# Tuning a minibinder against a DUF4351 protein

The target was a DUF4351 domain-containing protein from Pseudomonadota, or possibly one domain of it.

Target sequence: MHKHFCAHFWEQQGLEQGLQKGRLEGETSLLERQFIKRFGALTEETRARLRASSSEQRQLWAERIFDALNLEDVFIDD

Starting binder: MSEKEIVEEEFERQERIYDLRLELFDLMLKNKKILPPEVFDRGRKILASGEPSEEELEERIKKIKEIIEKNR

Structure prediction before any mutation:
Amino acid sequence: MHKHFCAHFWEQQGLEQGLQKGRLEGETSLLERQFIKRFGALTEETRARLRASSSEQRQLWAERIFDALNLEDVFIDD
Amino acid sequence: MSEKEIVEEEFERQERIYDLRLELFDLMLKNKKILPPEVFDRGRKILASGEPSEEELEERIKKIKEIIEKNR
């Protein structure tokens, strides 16, 4: 998803909001919701870590989420 | 034809994909115990990929639901 495509489209009708939502619901946003769904509310530290993450880190974390007992276990090798 | 129609179609597709990813995640999490390891691992890789197709997600969900139904 290209970030520079995301100029202020939310001022337009609901269609632009939907496109913005689709770009914002990329792998980072999905992983965040999966973390919340499994582990509950996230700290600011965790959200910052997600924002700074690479695609490779997110792929690793997405696989770990099913085996982890808690959120710290997802990040333990970092 | 218009830029609006293109944006609307992409929005609807992204919403369907997002919802399918969440549904697959929920199904796998709730049914981890009864899913064959190869089925579970395939779903895990699909969810970990950057952009799974709508069709790929739908096929995986259908397969998992069939397994759940057979165990019920």
């Amino acid at each position: 998803m290209h970030k520079h495509f995301c100029a202020h489209f939310w001022e337009q009708q609901g269609l632009e909001q939907g496109l913005q939502k689709g770009r914002l619901e990329g792998e980072t946003s999905l992983l965040e919701r999966q973390f919340i769904k499994r582990f509950g509310a996230l700290t600011e530290e965790t959200r910052a870590r997600l924002r700074a993450s690479s695609s490779e880190q997110r792929q690793l974390w997405a696989e770990r989420i099913f085996d982890a007992l808690n959120l710290e276990d997802v990040f333990i090798d970092d | 034809m218009s830029e609006k129609e293109i944006v609307e179609e992409e929005f609807e597709r992204q919403e369907r994909i997002y919802d399918l990813r969440l549904e697959l995640f929920d199904l796998m999490l709730k049914n981890k115990k009864i899913l064959p390891p190869e089925v579970f691992d395939r779903g895990r890789k699909i969810l970990a990929s950057g952009e799974p197709s709508e069709e790929e997600l739908e096929e995986r969900i259908k397969k998992i639901k069939e397994i759940i139904e057979k165990n019920r």

All structures and binding effects described here were predicted by computer, not measured in a lab.

## 1. E12A

Binder E12, on helix 1, had no steady contact with the target. Its alanine mutant was predicted to bind on par with the starting design, which remained the baseline.

A12 made no steady contact either, which probably explained the tolerance. A salt bridge appeared between binder E10 and target R23 without evident benefit.

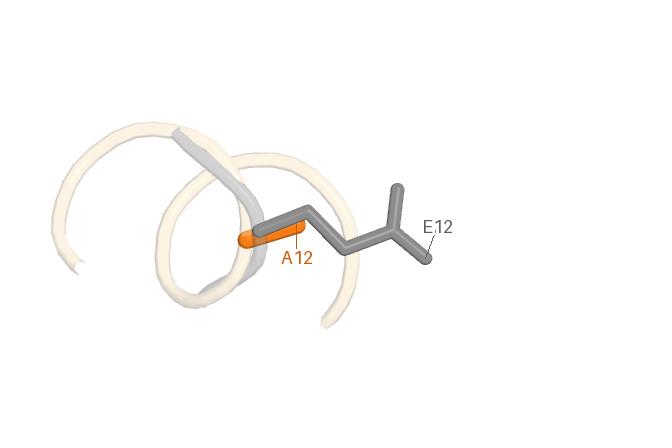
E12A, with the old binder laid onto the new pose, the old side chain gray and the new one orange; target residues, blue in close-ups, are too distant to appear. Throughout, dashed lines are the polar contacts of just the one model drawn; some don't hold up in repeat predictions, and the text doesn't count them.

## 2. R21P

Binder R21, also on helix 1, rested against target L30. Modelling R21P suggested unchanged binding, and the baseline stayed.

Proline still touched L30, but the pose shifted and binder V7 left target L15. Proline usually disrupts helices, and the contacts did not explain why it was tolerated here.

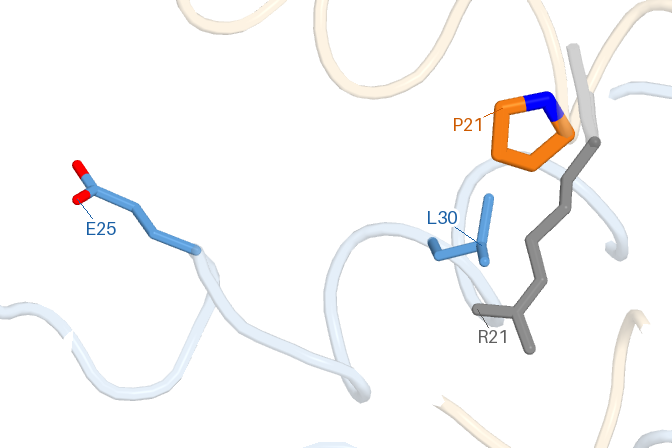
R21P beside target E25 and L30.

## 3. Y18L and F25A

On binder helix 1, Y18 touched target L30, while F25 sat among target Q34, K37, I65 and F66. Replacing them with leucine and alanine amounted to a large downgrade in predicted binding, and the pair was dropped.

The mutant could not be placed on the target with confidence. Losing the well-connected F25 ring was a plausible cause, though Y18L could have contributed.

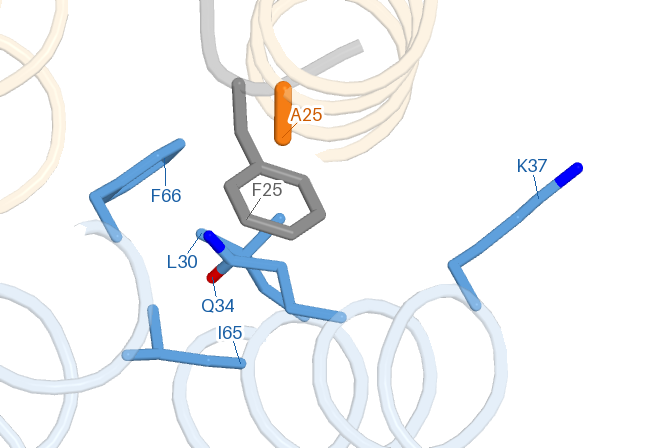
F25A with target L30, Q34, K37, I65 and F66.

## 4. K32R

Binder K32, on helix 1, hydrogen-bonded to the backbone of target F66 and formed a salt bridge with target D67. Introduced into the baseline, K32R produced a predicted gain in binding and was carried forward.

Arginine kept both interactions, so no new contact explained the gain. Its broad guanidinium group may have served the backbone and the carboxylate with better geometry than lysine's single amine.

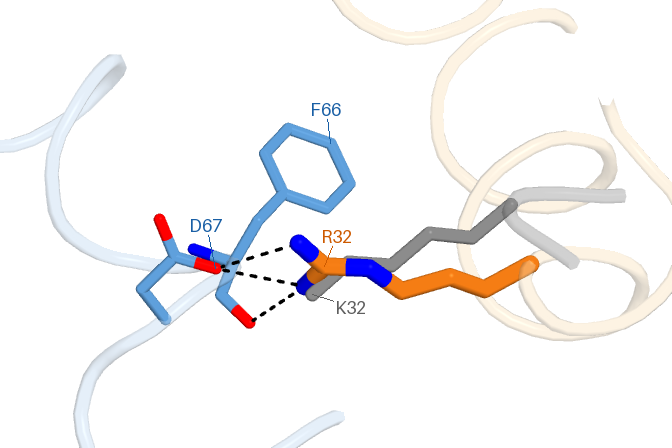
K32R next to target F66 and D67.

## 5. M1P

M1, in the loop at the binder's N-terminus, had no lasting contact with the target. The M1P mutant was expected to bind about as well as the baseline and was not kept.

Proline also stayed clear of the target, so this position presumably mattered little to the interface.

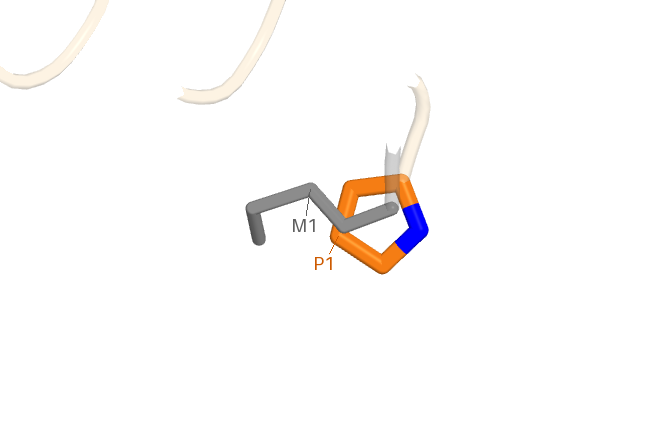
M1P, with no target residue near enough to draw.

## 6. Q14M

In the baseline, binder Q14 on helix 1 leaned on target R23. The calculation for Q14M pointed to better binding, and this mutant became the baseline.

Methionine kept the R23 contact, and binder F11, a helical turn away, now touched target L19. A nonpolar side chain may have suited the hydrocarbon stem of the arginine better than an amide did.

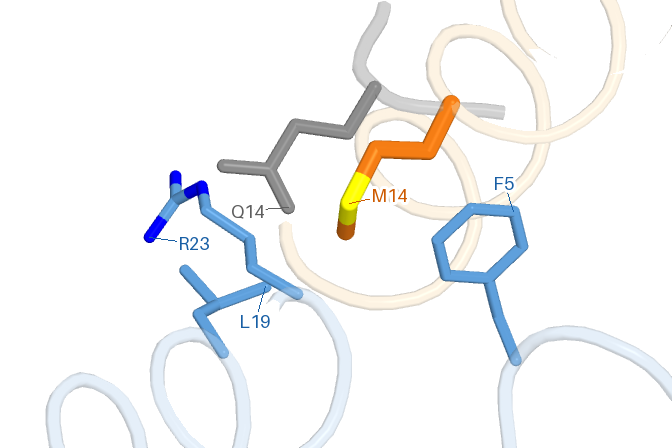
Q14M with target F5, L19 and R23.

## 7. Y18N and R21K

On binder helix 1, Y18 hydrogen-bonded to target S29 and lay against both S29 and L30, while R21 also touched L30. Together, Y18N and R21K were an upgrade to predicted binding, and both were kept.

Binder N18 hydrogen-bonded to the backbone of target G26, and K21 held the L30 contact. Binder D19 also gained a salt bridge to target R33, and binder S49 met target Q59. Glycine leaves its backbone accessible, which may have suited a short polar partner, but neither mutation was tested alone.

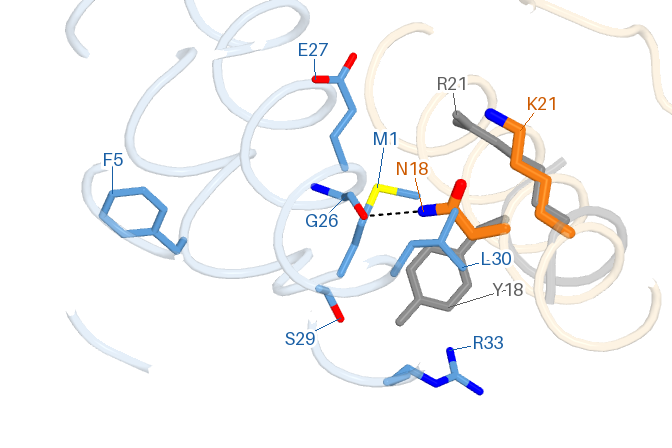
Y18N and R21K with target residues including G26, E27, S29, L30 and R33.

## 8. F25I

The ring of binder F25 reached from helix 1 to target Q34, K37, I65 and F66. Placed in the baseline, F25I produced a large loss in computed binding and was discarded.

Isoleucine reached only Q34 and F66. On binder helix 2, R44 and A48 also lost their packing against target E63, and A48 left target A62. Hydrophobicity alone seemed insufficient: the site probably needed the reach and flat face of a ring.

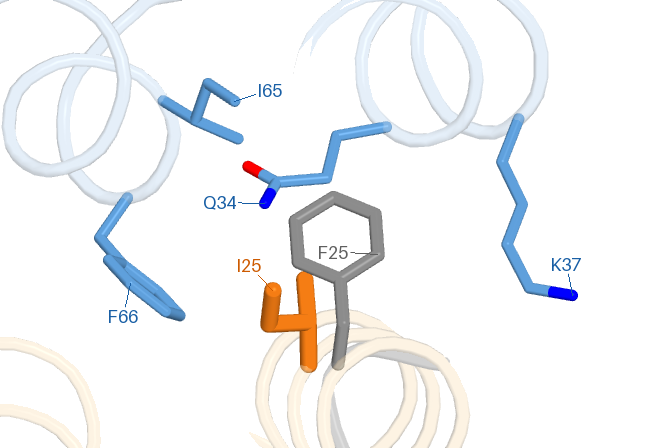
F25I among target Q34, K37, I65 and F66.

## 9. F11K and K21R

Along binder helix 1, F11 covered target L19 and G22, and K21 touched target L30. The double mutant was predicted to bind far more weakly than the baseline and was set aside.

Binder K11 found no steady partner, whereas R21 still touched L30. Helix 2 lost packing against target Q59, A62 and E63. Putting a charge on a nonpolar patch seemed the likelier culprit, although the return to arginine could not be cleared.

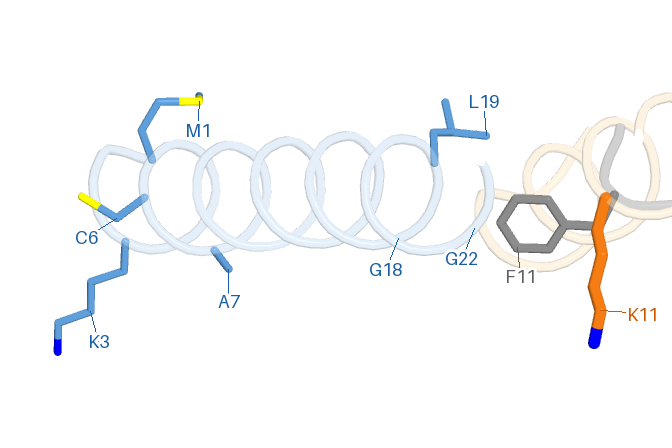
F11K with target residues including G18, L19 and G22.

## 10. F40V

Binder F40, on helix 2, lay against target F66. Modelling F40V suggested poorer binding, so phenylalanine stayed.

Valine still touched F66, but binder R44, L47 and A48 lost packing against target E63, F66 and A62, respectively. The smaller, β-branched side chain may have seated helix 2 less well.

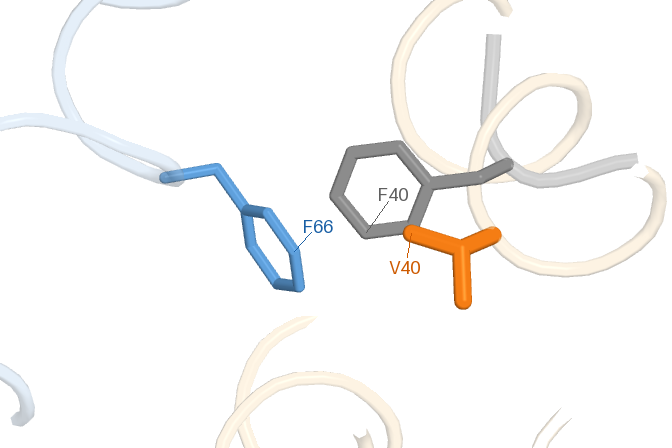
F40V beside target F66.

## 11. V7T

Binder V7, early in helix 1, nestled against target L15 and L19. V7T was a large downgrade in modelled binding and went no further.

Threonine made no steady contact, the pose shifted, and binder E10 came away from target L19. Threonine is nearly the same shape as valine, so the likely problem was a hydroxyl facing two leucine side chains that could not hydrogen-bond to it.

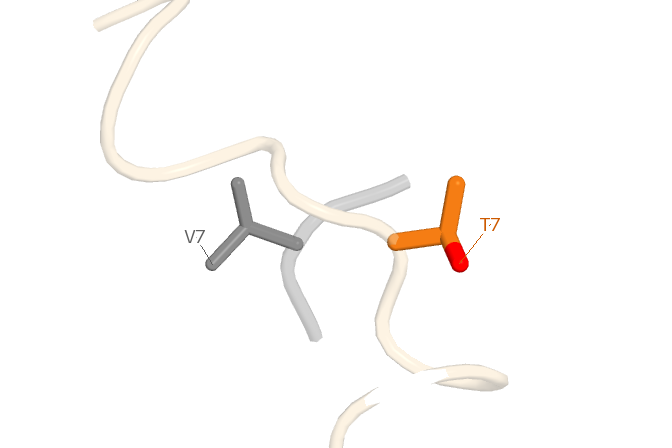
V7T, with the old binder laid onto the new pose and no target residue close enough to draw.

## 12. F11W and L47H

Binder F11 on helix 1 touched target L19 and G22, and binder L47 on helix 2 touched target F66. Added to the baseline, F11W and L47H produced a predicted gain in binding, and both were adopted.

W11 lay across target K21 and G22 and hydrogen-bonded to the backbone of target G18. H47 kept the F66 contact, packed against target A62, and hydrogen-bonded to target Q34 and the A62 backbone. Some contacts went, including the salt bridge from binder D19 to target R33. Each new ring could both pack and donate a hydrogen bond, a plausible advantage, but the credit could not be divided between them.

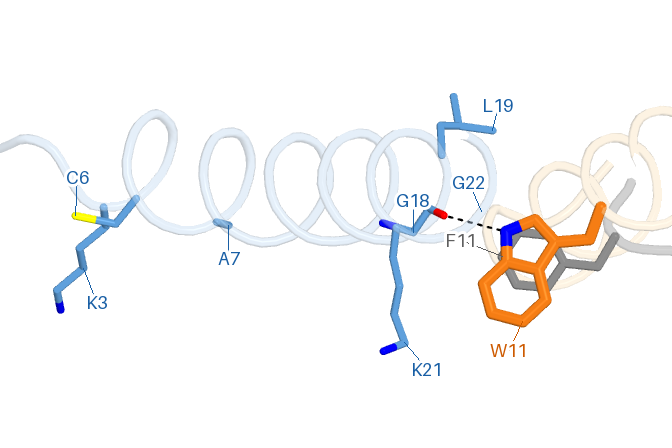
F11W with target residues including G18, L19, K21 and G22.

## 13. N18F and F40E

Binder N18 on helix 1 bonded to the backbone of target G26 and touched target L30, while binder F40 on helix 2 met target F66. The mutant carrying N18F and F40E was expected to bind far more weakly than the baseline and was rejected.

No reliable pose emerged, so any explanation was tentative. Phenylalanine could not supply asparagine's side-chain hydrogen bond, and glutamate would have put a charge against F66, near the acidic target D67. Either change might have done the damage.

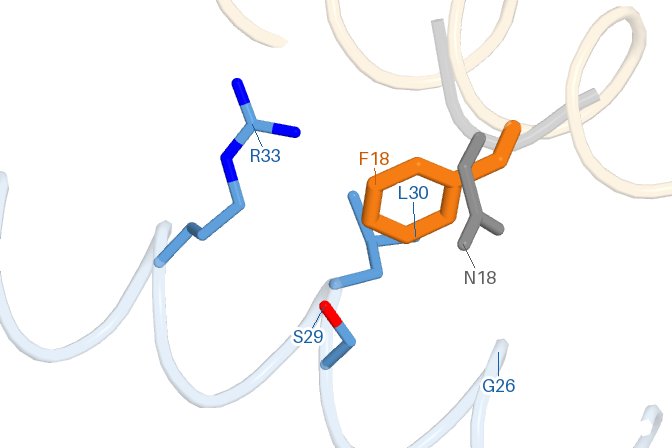
N18F, with the mutant laid onto the earlier design's pose, near target G26, S29, L30 and R33.

## 14. E3K and H47L

Binder E3 on helix 1 touched target L15 and the like-charged target E11. Binder H47 on helix 2 packed against target A62 and F66 and hydrogen-bonded to Q34 and the A62 backbone. The calculation for E3K with H47L indicated poorer binding, and the baseline held.

K3 hydrogen-bonded to the backbone of target E11 but no longer touched L15, and L47 kept only F66. Losing histidine's hydrogen bonds may have outweighed any relief of charge repulsion, though the two effects were not separated.

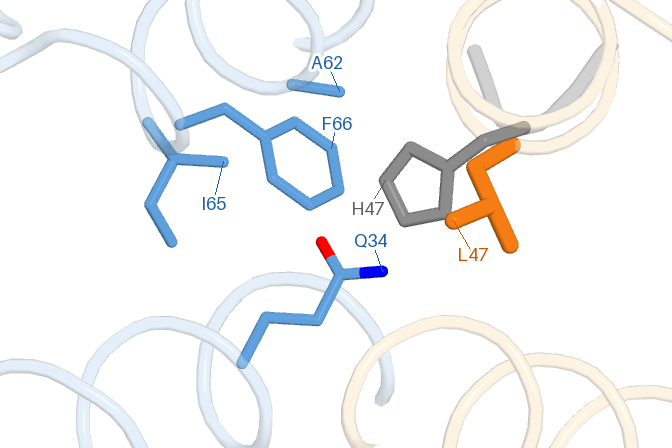
H47L with target Q34, A62, I65 and F66.

## 15. F40Y

This mutation added a hydroxyl to binder F40, the helix 2 ring resting on target F66. F40Y was neutral for predicted binding and was not carried forward.

Tyrosine touched and hydrogen-bonded to target D67 instead, while binder R44 lost its hydrogen bond to the backbone of target E63. The trade appeared even. Set beside the valine result, it suggested that an aromatic ring mattered more here than an extra polar group.

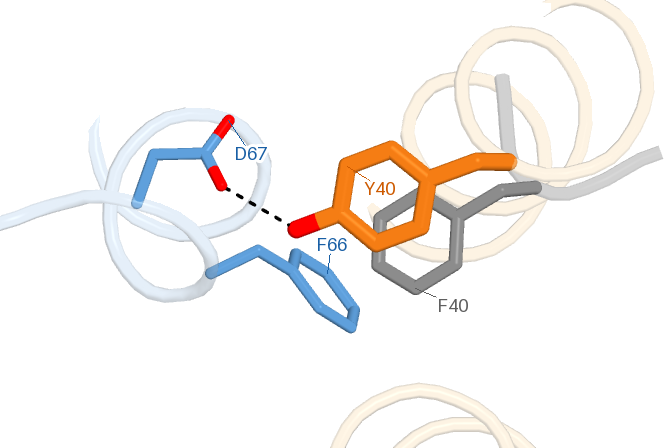
F40Y beside target F66 and D67.

## 16. R44A and K45S

On binder helix 2, R44 formed a salt bridge with target D67, hydrogen-bonded to the backbone of target E63, and lay along E63 and F66. Its neighbour K45 only grazed E63. Introduced together, R44A and K45S produced a large loss in predicted binding, and neither was kept.

A44 had no steady contact, and S45 still brushed E63. Binder H47 also lost its contact with target F66 and its bond to the A62 backbone. Removing the arginine was the likelier cause, given how much it had been doing, but it was never removed alone.

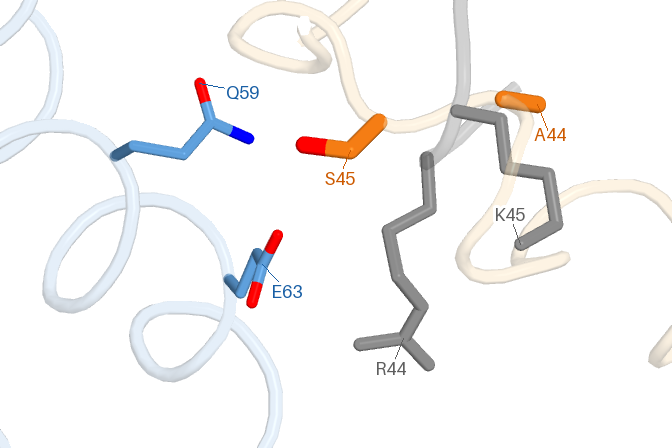
R44A and K45S, with the old binder laid onto the new pose, near target Q59 and E63.

## The resulting design

The best design was the mutant from trial 12, which carried F11W, Q14M, Y18N, R21K, K32R and L47H. It was predicted to bind far better than the starting binder, and its interface was modelled with confidence.

Final binder: MSEKEIVEEEWERMERINDLKLELFDLMLKNRKILPPEVFDRGRKIHASGEPSEEELEERIKKIKEIIEKNR

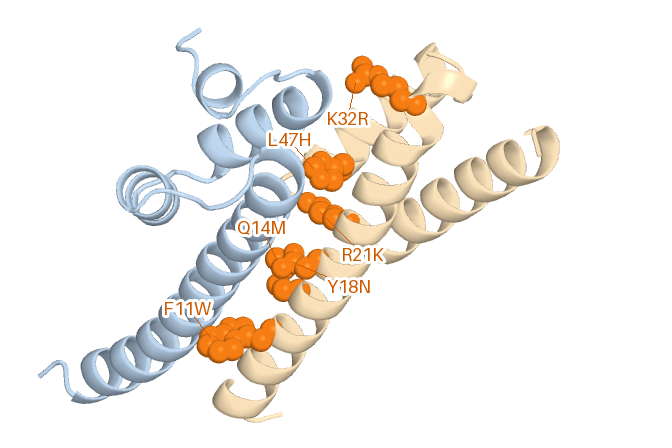
The whole final complex, with the target pale blue, the binder pale orange and the side chains that differ from the start as orange spheres.

## What this target wants from a binder

The predictions favored a nonpolar cluster around target F66, built from binder F25, M28, L29 and F40. Aromatic rings were preferred at positions 25 and 40, where isoleucine and valine, respectively, fell short. Around that cluster they favored side chains that could bond to the target's backbone: arginines at binder positions 32 and 44, which also paired with target D67, and histidine at 47. The evidence for 44 and 47 came from paired mutations.

Along binder helix 1, the predictions favored a nonpolar residue at 7 against target L15 and L19. They also favored methionine at 14, although it had no steady contact in the final model. Paired changes supported a large aromatic at 11 over target G22 and asparagine at 18 by the target G26 backbone. Binder position 21 reached target L30 with every residue tried, and positions 1 and 12 tolerated their substitutions.

The changes to avoid, on these predictions, were shrinking the rings at binder positions 25 and 40, adding polarity at 7, and probably placing a charge at 11 or 40 or stripping the arginine from 44.